# Mutating a nanobody against Immunity protein 50

The target is Immunity protein 50, from Cytophagales: MEIELEELLSNYVVGDGQISTLKINLDYHDDSKSTTTVELFIRKRAKKDKLEKCKIELQFEKVIEVGISEDFGSSYYSDITLVKQENGSYYFSLDPYGNTGQPHADDNLVITAKSLYIHIEGKKAASDIKS

The starting nanobody, numbered sequentially along its chain: QVQLQESGGGLVQAGGSLRLSCAVSGISISTGPVYWYRQAPGKQRELVAIISKDDETLYADSAKGRFTISRDNTKNTVYLQMDNLKPEDTAVYYCNARNVFGSYWGQGTQVTVSS

Predicted structure:
């Protein structure tokens, strides 16, 4: 199910999660085709005052920049920065510096892109599996 | 400029109560969720409570039945009423607001519960 960034930030707890996958596809011939996909386990607000684990996919398209210095220590993260910037681009960090909540020069695991699509993985019956 | 300022922490005996305040400027708390987190020394930060823009509340299991989150949109302030406090509630408490333009944290207020 595709959702908007405001819906993600209003009804999901995006911090204190776990990185599932990070995929980077840079097209040096046509940068408008460059993508980065981030899958996270986060928490969804459920009925009856519960948080439920869910998996989301952040699909960044028309990628402008990727900045990663990673030692592969832990898949767990405490906070993220995920913002729509004044120029309309999206800024994302899985390892933000301090508690700034804004883009910062010392942020790590940084993706900047012109477009962001957010997909929530739903539970499906086996008959929904397709080729 | 967005600022969040927590207050109301202090030293209290077990079984006592405290009311924390998070005064917000630069953004309206009526447009999105506000969170309370806490962090004890040497421990990971943990979620305590959420209030949605529609006043729907959610609590961590450790807070249910003892803590109440609320807000006053006219003062742009969020509260955490903490009753029946226990030594394990000792931590720095932070409020957090998040929207499409940023994630905003206060500097925290210390709560210390003695037995």
């Amino acid at each position: 199910m595709e959702i908007e960034l405001e819906e993600l930030l209003s009804n999901y707890v995006v911090g204190d999660g776990q990185i599932s996958t990070l995929k980077i596809n840079l097209d040096y011939h046509d940068d408008s085709k460059s993508t980065t996909t981030v899958e996270l386990f986060i928490r969804k607000r459920a009925k009856k005052d519960k948080l439920e684990k869910c998996k989301i996919e952040l699909q960044f398209e028309k990628v402008i920049e990727v900045g990663i210095s990673e030692d592969f220590g832990s898949s767990y993260y405490s906070d993220i920065t995920l913002v729509k910037q004044e120029n309309g681009s999206y800024y994302f960090s899985l390892d933000p510096y301090g508690n700034t909540g804004q883009p910062h020069a010392d942020d790590n695991l940084v993706i900047t892109a012109k477009s962001l699509y957010i997909h929530i993985e739903g539970k499906k019956a086996a008959s929904d599996i397709k080729s | 400029q967005v600022q969040l300022q927590e207050s109301g922490g202090g030293l209290v005996q077990a079984g006592g109560s405290l009311r924390l305040s998070c005064a917000v400027s630069g953004i309206s708390i009526s447009t999105g969720p506000v969170y309370w987190y806490r962090q004890a020394p040497g421990k990971q930060r943990e979620l305590v409570a959420i209030i949605s823009k529609d006043d729907e509340t959610l609590y961590a299991d450790s807070a249910k039945g003892r803590f109440t989150i609320s807000r006053d949109n006219t003062k742009n302030t969020v509260y955490l009423q903490m009753d029946n406090l226990k030594p394990e509630d000792t931590a720095v408490y932070y409020c957090n607001a998040r929207n499409v333009f940023g994630s905003y944290w206060g500097q925290g207020t210390q709560v210390t519960v003695s037995s």

All structures and binding outcomes here are computational predictions, and none comes from an assay.

## Trial 1: Positions 59 and 103

We mutate the starting nanobody, our first baseline, from Y to D at position 59 in CDR2 and S to F at position 103 in CDR3. Y59 grazes target D49, while S103 forms a backbone-to-backbone hydrogen bond with target G101.

Predicted affinity decreases sharply, and no reliable pose emerges. A bulky ring may crowd that backbone pairing, though either mutation could be responsible. As after any loss, we keep the baseline.

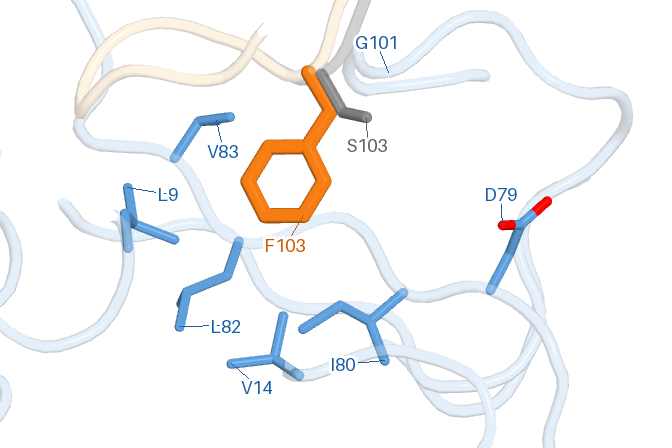
S to F at position 103 near target D79, I80 and G101, with the old side chain gray, the new one orange and target residues blue. The close-ups each come from a single predicted structure, whose polar contacts are dashed; a bond that most other predictions lack is treated as absent in the text.

## Trial 2: Positions 103 and 104

Next, in CDR3, come S to G at position 103 and Y to E at position 104. S103 pairs with target G101, and Y104 hydrogen-bonds to target Q102.

This variant ranks far lower, with its placement uncertain. Glycine could loosen the loop, and glutamate gives up an aromatic ring.

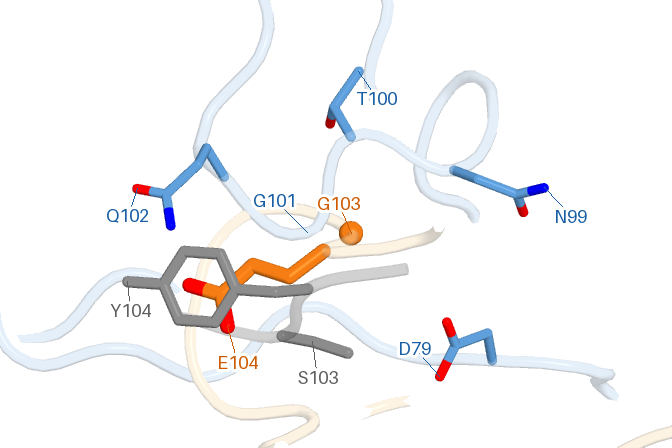
S to G at position 103 and Y to E at position 104, overlaid on the baseline pose near target G101 and Q102.

## Trial 3: Positions 50 and 102

We try I to P at position 50 in CDR2 and G to A at position 102 in CDR3. I50 brushes target V13 and R45, and G102 brushes target V83, G101 and Q102.

We expect a much weaker binder, and it has no settled pose. Such light contacts explain little, but both mutations restrict the backbone and might distort it.

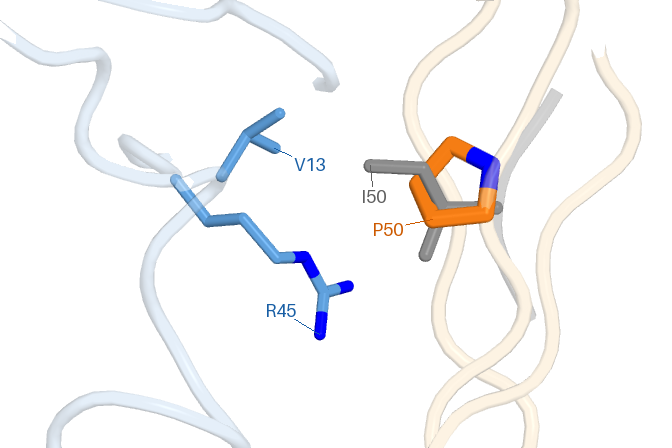
I to P at position 50, overlaid on the baseline pose near target V13 and R45.

## Trial 4: Positions 56 and 57

In CDR2, we change E to R at position 56 and T to E at position 57. E56 makes a salt bridge with target R45, and T57 just reaches target D49.

Predicted affinity decreases steeply, leaving no credible complex. Repulsion is a plausible cause, since each new residue would face a like charge.

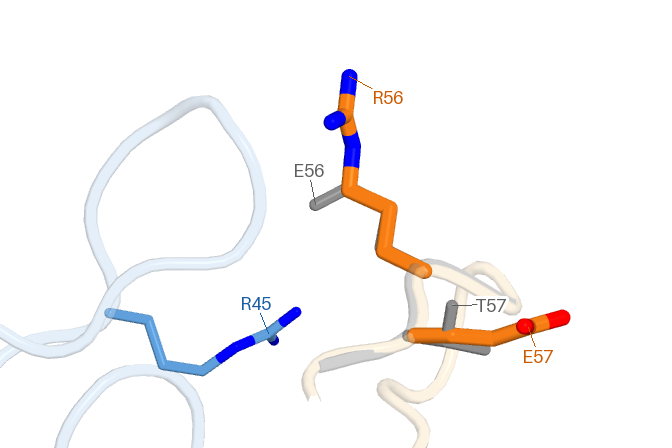
E to R at position 56 and T to E at position 57, overlaid on the baseline pose near target R45.

## Trial 5: Positions 56 and 58

Now take E to H at position 56 and L to I at position 58. Beside the salt bridge from E56, L58 rests against target R45, D49, K50 and L51.

The pair ranks far lower and cannot be placed reliably. Histidine lacks the negative charge that suits target R45, and isoleucine, branching nearer the backbone, may fit the patch poorly.

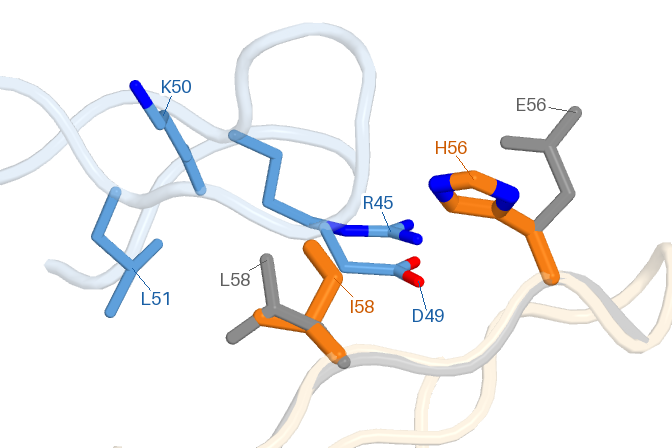
E to H at position 56 and L to I at position 58, overlaid on the baseline pose near target R45, D49, K50 and L51.

## Trial 6: Positions 101 and 103

Back in CDR3, we make F to W at position 101 and S to E at position 103. Their backbones hydrogen-bond to target Q102 and G101, respectively.

A much weaker binder is expected, without a dependable pose. Both replacements are larger and may disturb how the loop lies.

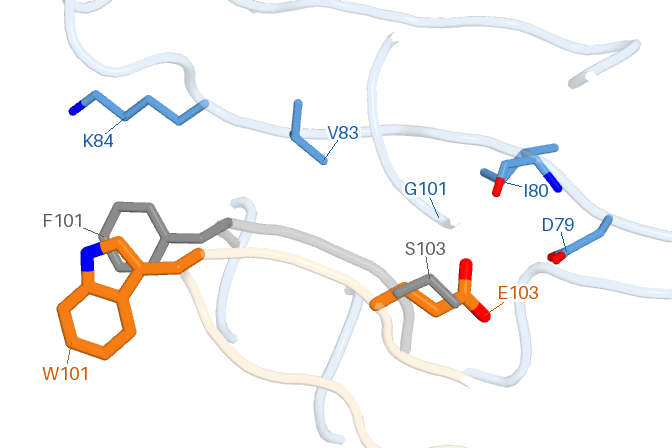
F to W at position 101 and S to E at position 103, overlaid on the baseline pose near target D79, V83 and G101.

## Trial 7: Positions 35 and 102

This trial combines Y to N at position 35 in CDR1 with G to L at position 102. Y35 skims target L9, Y12 and V13, while G102 lies lightly against target V83, G101 and Q102.

Predicted affinity decreases greatly, and the pose is unresolved. Asparagine may cover this partly hydrophobic surface poorly, or leucine may lack room.

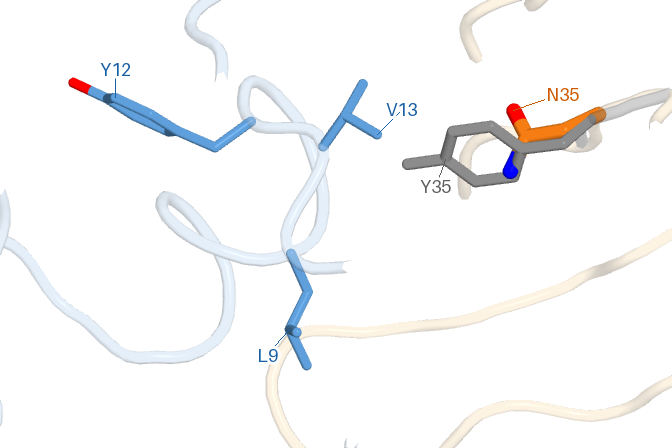
Y to N at position 35, overlaid on the baseline pose near target L9, Y12 and V13.

## Trial 8: Positions 52 and 102

We pair S to Q at position 52 in CDR2 with G to D at position 102. S52 grazes target R45, and G102 has only its light contacts around target V83.

The variant ranks far lower, with no trustworthy pose. The contacts offer no clear explanation.

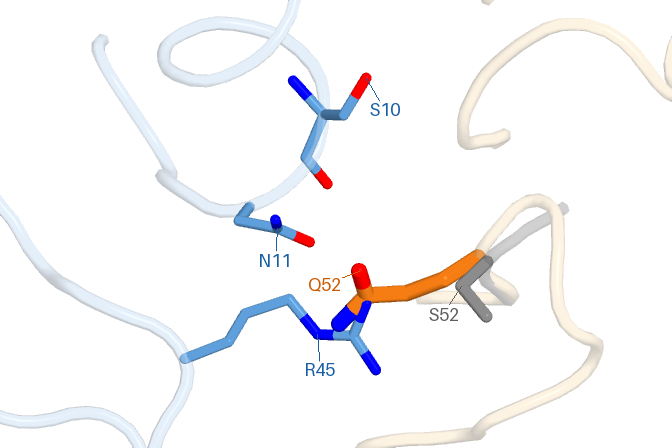
S to Q at position 52, overlaid on the baseline pose near target S10, N11 and R45.

## Trial 9: Positions 102 and 103

Here we make G to D at position 102 and S to G at position 103, where the nanobody runs along target G101 and Q102.

We expect a far weaker binder, its position undetermined. Alanine, leucine and aspartate at 102 have all accompanied losses, so the loop may need glycine's small size or flexibility, although each came with another mutation.

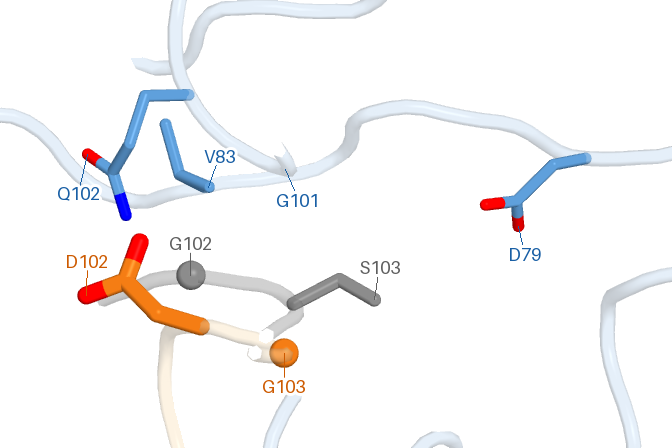
G to D at position 102 and S to G at position 103, overlaid on the baseline pose near target V83, G101 and Q102.

## Trial 10: Positions 33 and 98

We try P to L at position 33 in CDR1 and R to L at position 98 in CDR3. P33 sits against L9 and S10 on a target helix. R98 contacts target L9 and V14, salt-bridges to D79 and hydrogen-bonds to the I80 backbone.

Predicted affinity increases greatly, and both mutations enter the baseline.

The pose shifts: L33 lies against target Y12 and V13, while L98 keeps contact with L9. Nanobody Y35 now hydrogen-bonds to the target's V14 backbone, and framework Y37 rests on target S78 and bonds to its backbone. Nanobody R45 loses its salt bridge to target D16, Y104 its bond to target Q102, and L58 its contact with target D49.

The leucines probably suit this hydrophobic patch and let the tyrosines settle in, but we cannot divide the credit.

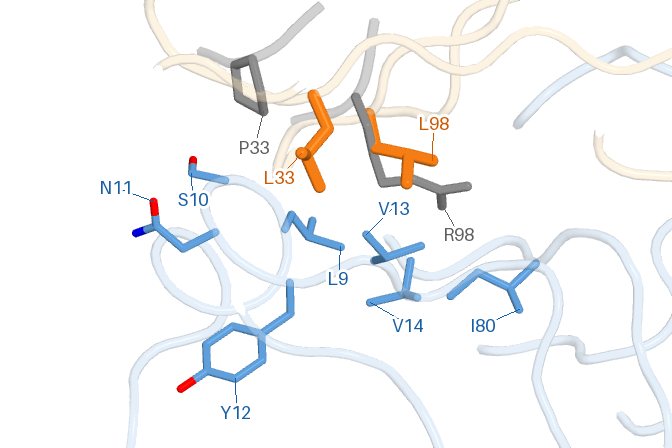
P to L at position 33 and R to L at position 98, near target L9, Y12, V13 and V14.

## Trial 11: Positions 33 and 56

From this baseline, we make L to P at position 33 and E to D at position 56. L33 covers target Y12 and V13. E56 now lies against target R45 and the like-charged D49.

This ranks far lower. The pose moves, with P33 only brushing target L9 and D56 only brushing target R45. Nanobody R45 bonds to the target's S78 backbone and L58 gains contact with target D49 and K50, but the hydrogen bonds from Y35 and Y37 disappear. Leucine at 33 may help hold those tyrosines in place.

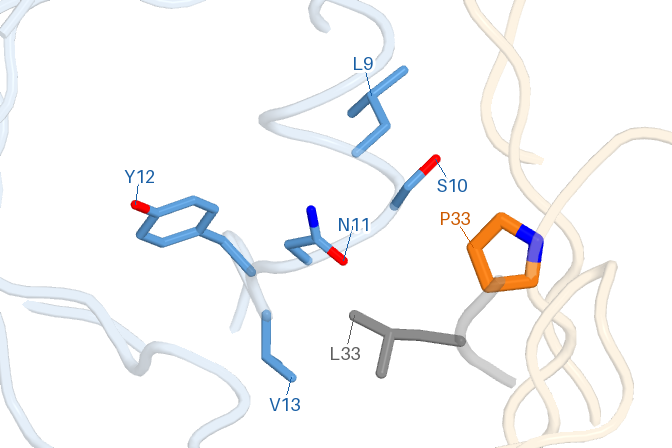
L to P at position 33, near target L9, Y12 and V13.

## Trial 12: Positions 33 and 58

We combine L to P at position 33 with L to Y at position 58. L33 contacts target Y12 and V13, and L58 contacts target R43 and L51.

Predicted affinity decreases sharply, and no convincing pose remains. Proline at 33, shared with the previous trial, is the likelier culprit.

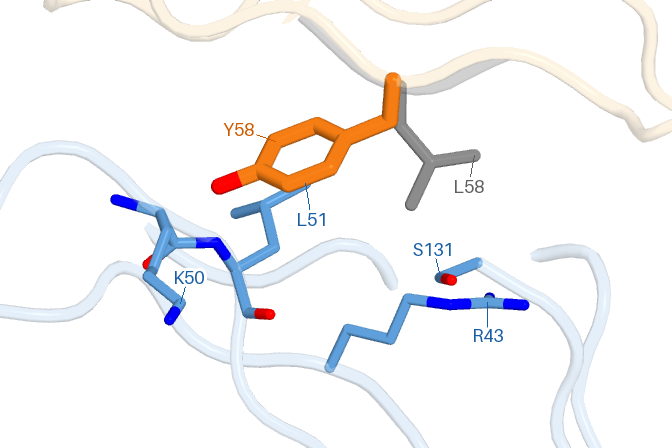
L to Y at position 58, overlaid on the baseline pose near target R43, K50 and L51.

## Trial 13: Positions 59 and 103

The mutations are Y to K at position 59 and S to I at position 103. Y59 has no lasting target contact, while S103 nestles against target G101, backbone bonded to backbone.

The expected binder is much weaker, with an uncertain pose. Serine may suit this backbone geometry better than larger residues or flexible glycine, though Y59 could also support the fold.

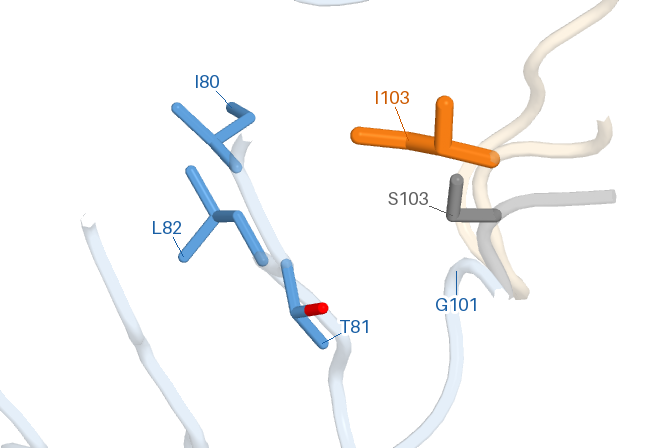
S to I at position 103, near target I80, L82 and G101.

## Trial 14: Positions 98 and 102

We change L to K at position 98 and G to E at position 102. L98 leans on target L9, and G102 skims target V83, G101 and Q102.

The result ranks far lower and lacks a reliable pose. Lysine would bring charge to a hydrophobic contact, and the loop again loses its glycine.

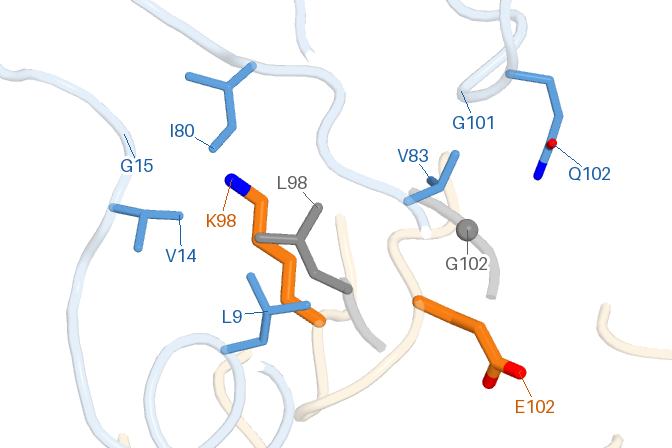
L to K at position 98 and G to E at position 102, overlaid on the baseline pose near target L9, V83 and Q102.

## Trial 15: Positions 35 and 54

Next are Y to G at position 35 and D to Y at position 54 in CDR2. Y35 bonds to the target's V14 backbone, and D54 lies against target R45 in a salt bridge.

Predicted affinity decreases steeply, with no clear placement. Neither replacement can reproduce the old polar interaction, which probably matters.

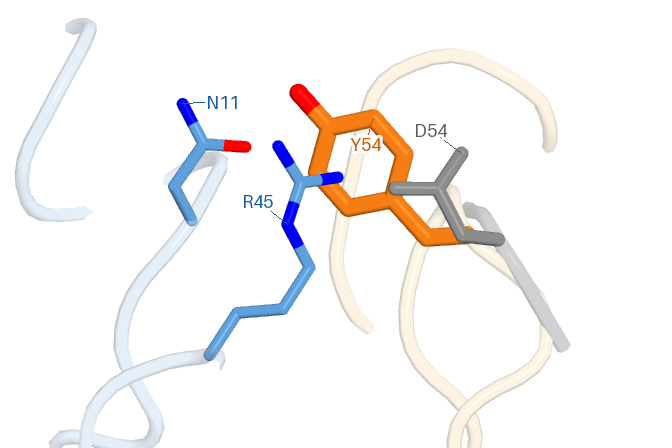
D to Y at position 54, overlaid on the baseline pose near target N11 and R45.

## Trial 16: Positions 35 and 54

At the same contacts with target V14 and R45, we try Y to K at position 35 and D to I at position 54.

Again we expect a much weaker binder, and the pose is unsettled. Flexible lysine may be a poor substitute for tyrosine's ring and hydroxyl, and isoleucine cannot form a salt bridge.

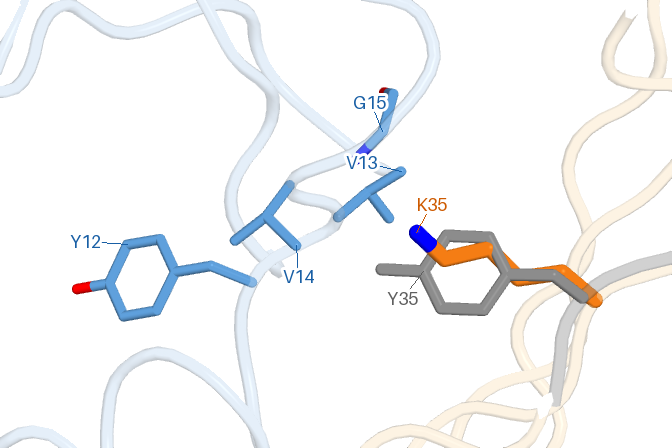
Y to K at position 35, overlaid on the baseline pose near target Y12, V13 and V14.

## Trial 17: Positions 98 and 100

In CDR3, we make L to R at position 98 and V to P at position 100. L98 touches target L9. V100 sits against target L5 and E6 and pairs its backbone with that of K84.

This variant ranks far lower. P100 keeps those contacts and adds target L9. R98 regains target V14, the D79 salt bridge and the I80 backbone bond, while L33 picks up target S10 and L58 target K50. Yet Y35 and Y37 lose their hydrogen bonds, suggesting that arginine favors a poorer arrangement, although proline may contribute.

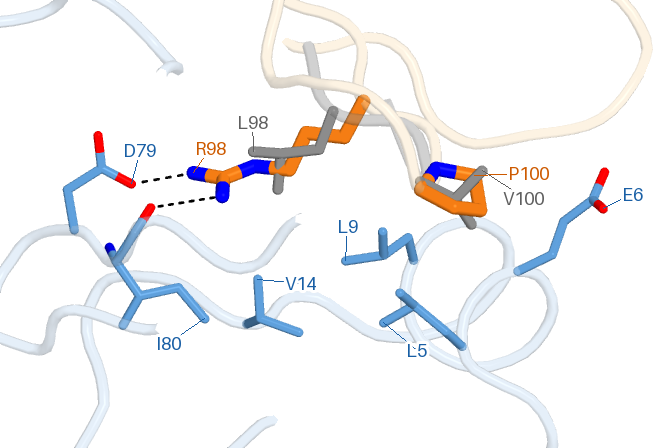
L to R at position 98 and V to P at position 100, near target L5, L9, D79 and I80.

## Trial 18: Positions 56 and 58

We combine E to D at position 56 with L to Y at position 58. E56 lies against target R45 and D49, and L58 against target R43 and L51.

Predicted affinity increases, and both mutations join the baseline.

D56 salt-bridges to target R45 and K48, though it remains near the negative D49. Y58 spreads across target R45, D49, K50 and L51, and the backbone of nanobody T57 gains a hydrogen bond to target D49. The shorter acid and broader ring probably fit this basic patch well together. Each appeared earlier in a loss alongside proline at 33, so context seems to matter.

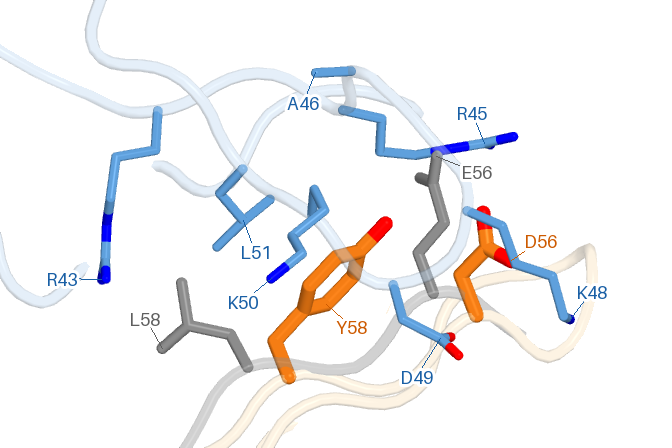
E to D at position 56 and L to Y at position 58, near target R45, K48, D49, K50 and L51.

## What the predictions favor

The best design carries L33, D56, Y58 and L98. It ranks far higher than the start, with a confidently predicted interface.

Its sequence is: QVQLQESGGGLVQAGGSLRLSCAVSGISISTGLVYWYRQAPGKQRELVAIISKDDDTYYADSAKGRFTISRDNTKNTVYLQMDNLKPEDTAVYYCNALNVFGSYWGQGTQVTVSS

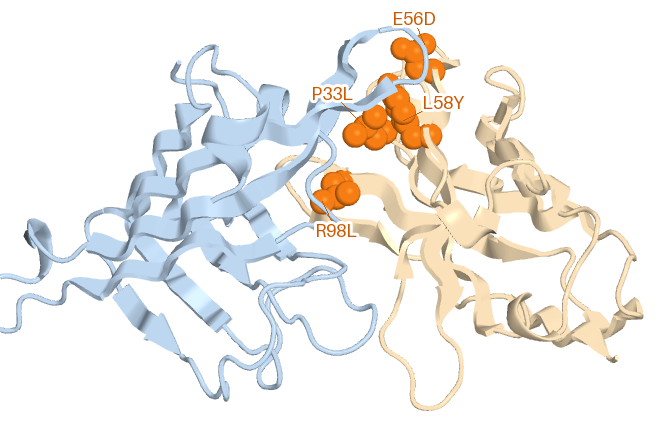
The whole final complex, with the target pale blue, the nanobody pale orange and side chains that differ from the start as orange spheres.

Every trial changes a pair of residues, so lessons about single positions remain inferences.

Against target L9, Y12 and V13, the predictions favor hydrophobic leucines at nanobody positions 33 and 98, with Y35 and Y37 hydrogen-bonding to the target's backbone at V14 and S78. Around target R45 and K48, they favor aspartates at 54 and 56, with an aromatic Y58 extending toward target L51.

In CDR3, they favor keeping G102, along with V100 and S103, whose backbones pair with target K84 and G101. The framework contributes too, with nanobody R45 salt-bridging to target D79 and W105 lying against target D79 and N99.

They argue against proline at 33, positive charge at 98, losing the acids that face target R45, and replacing Y35, G102 or S103. Above all, they disfavor regaining a salt bridge at 98 at the cost of the tyrosines' hydrogen bonds.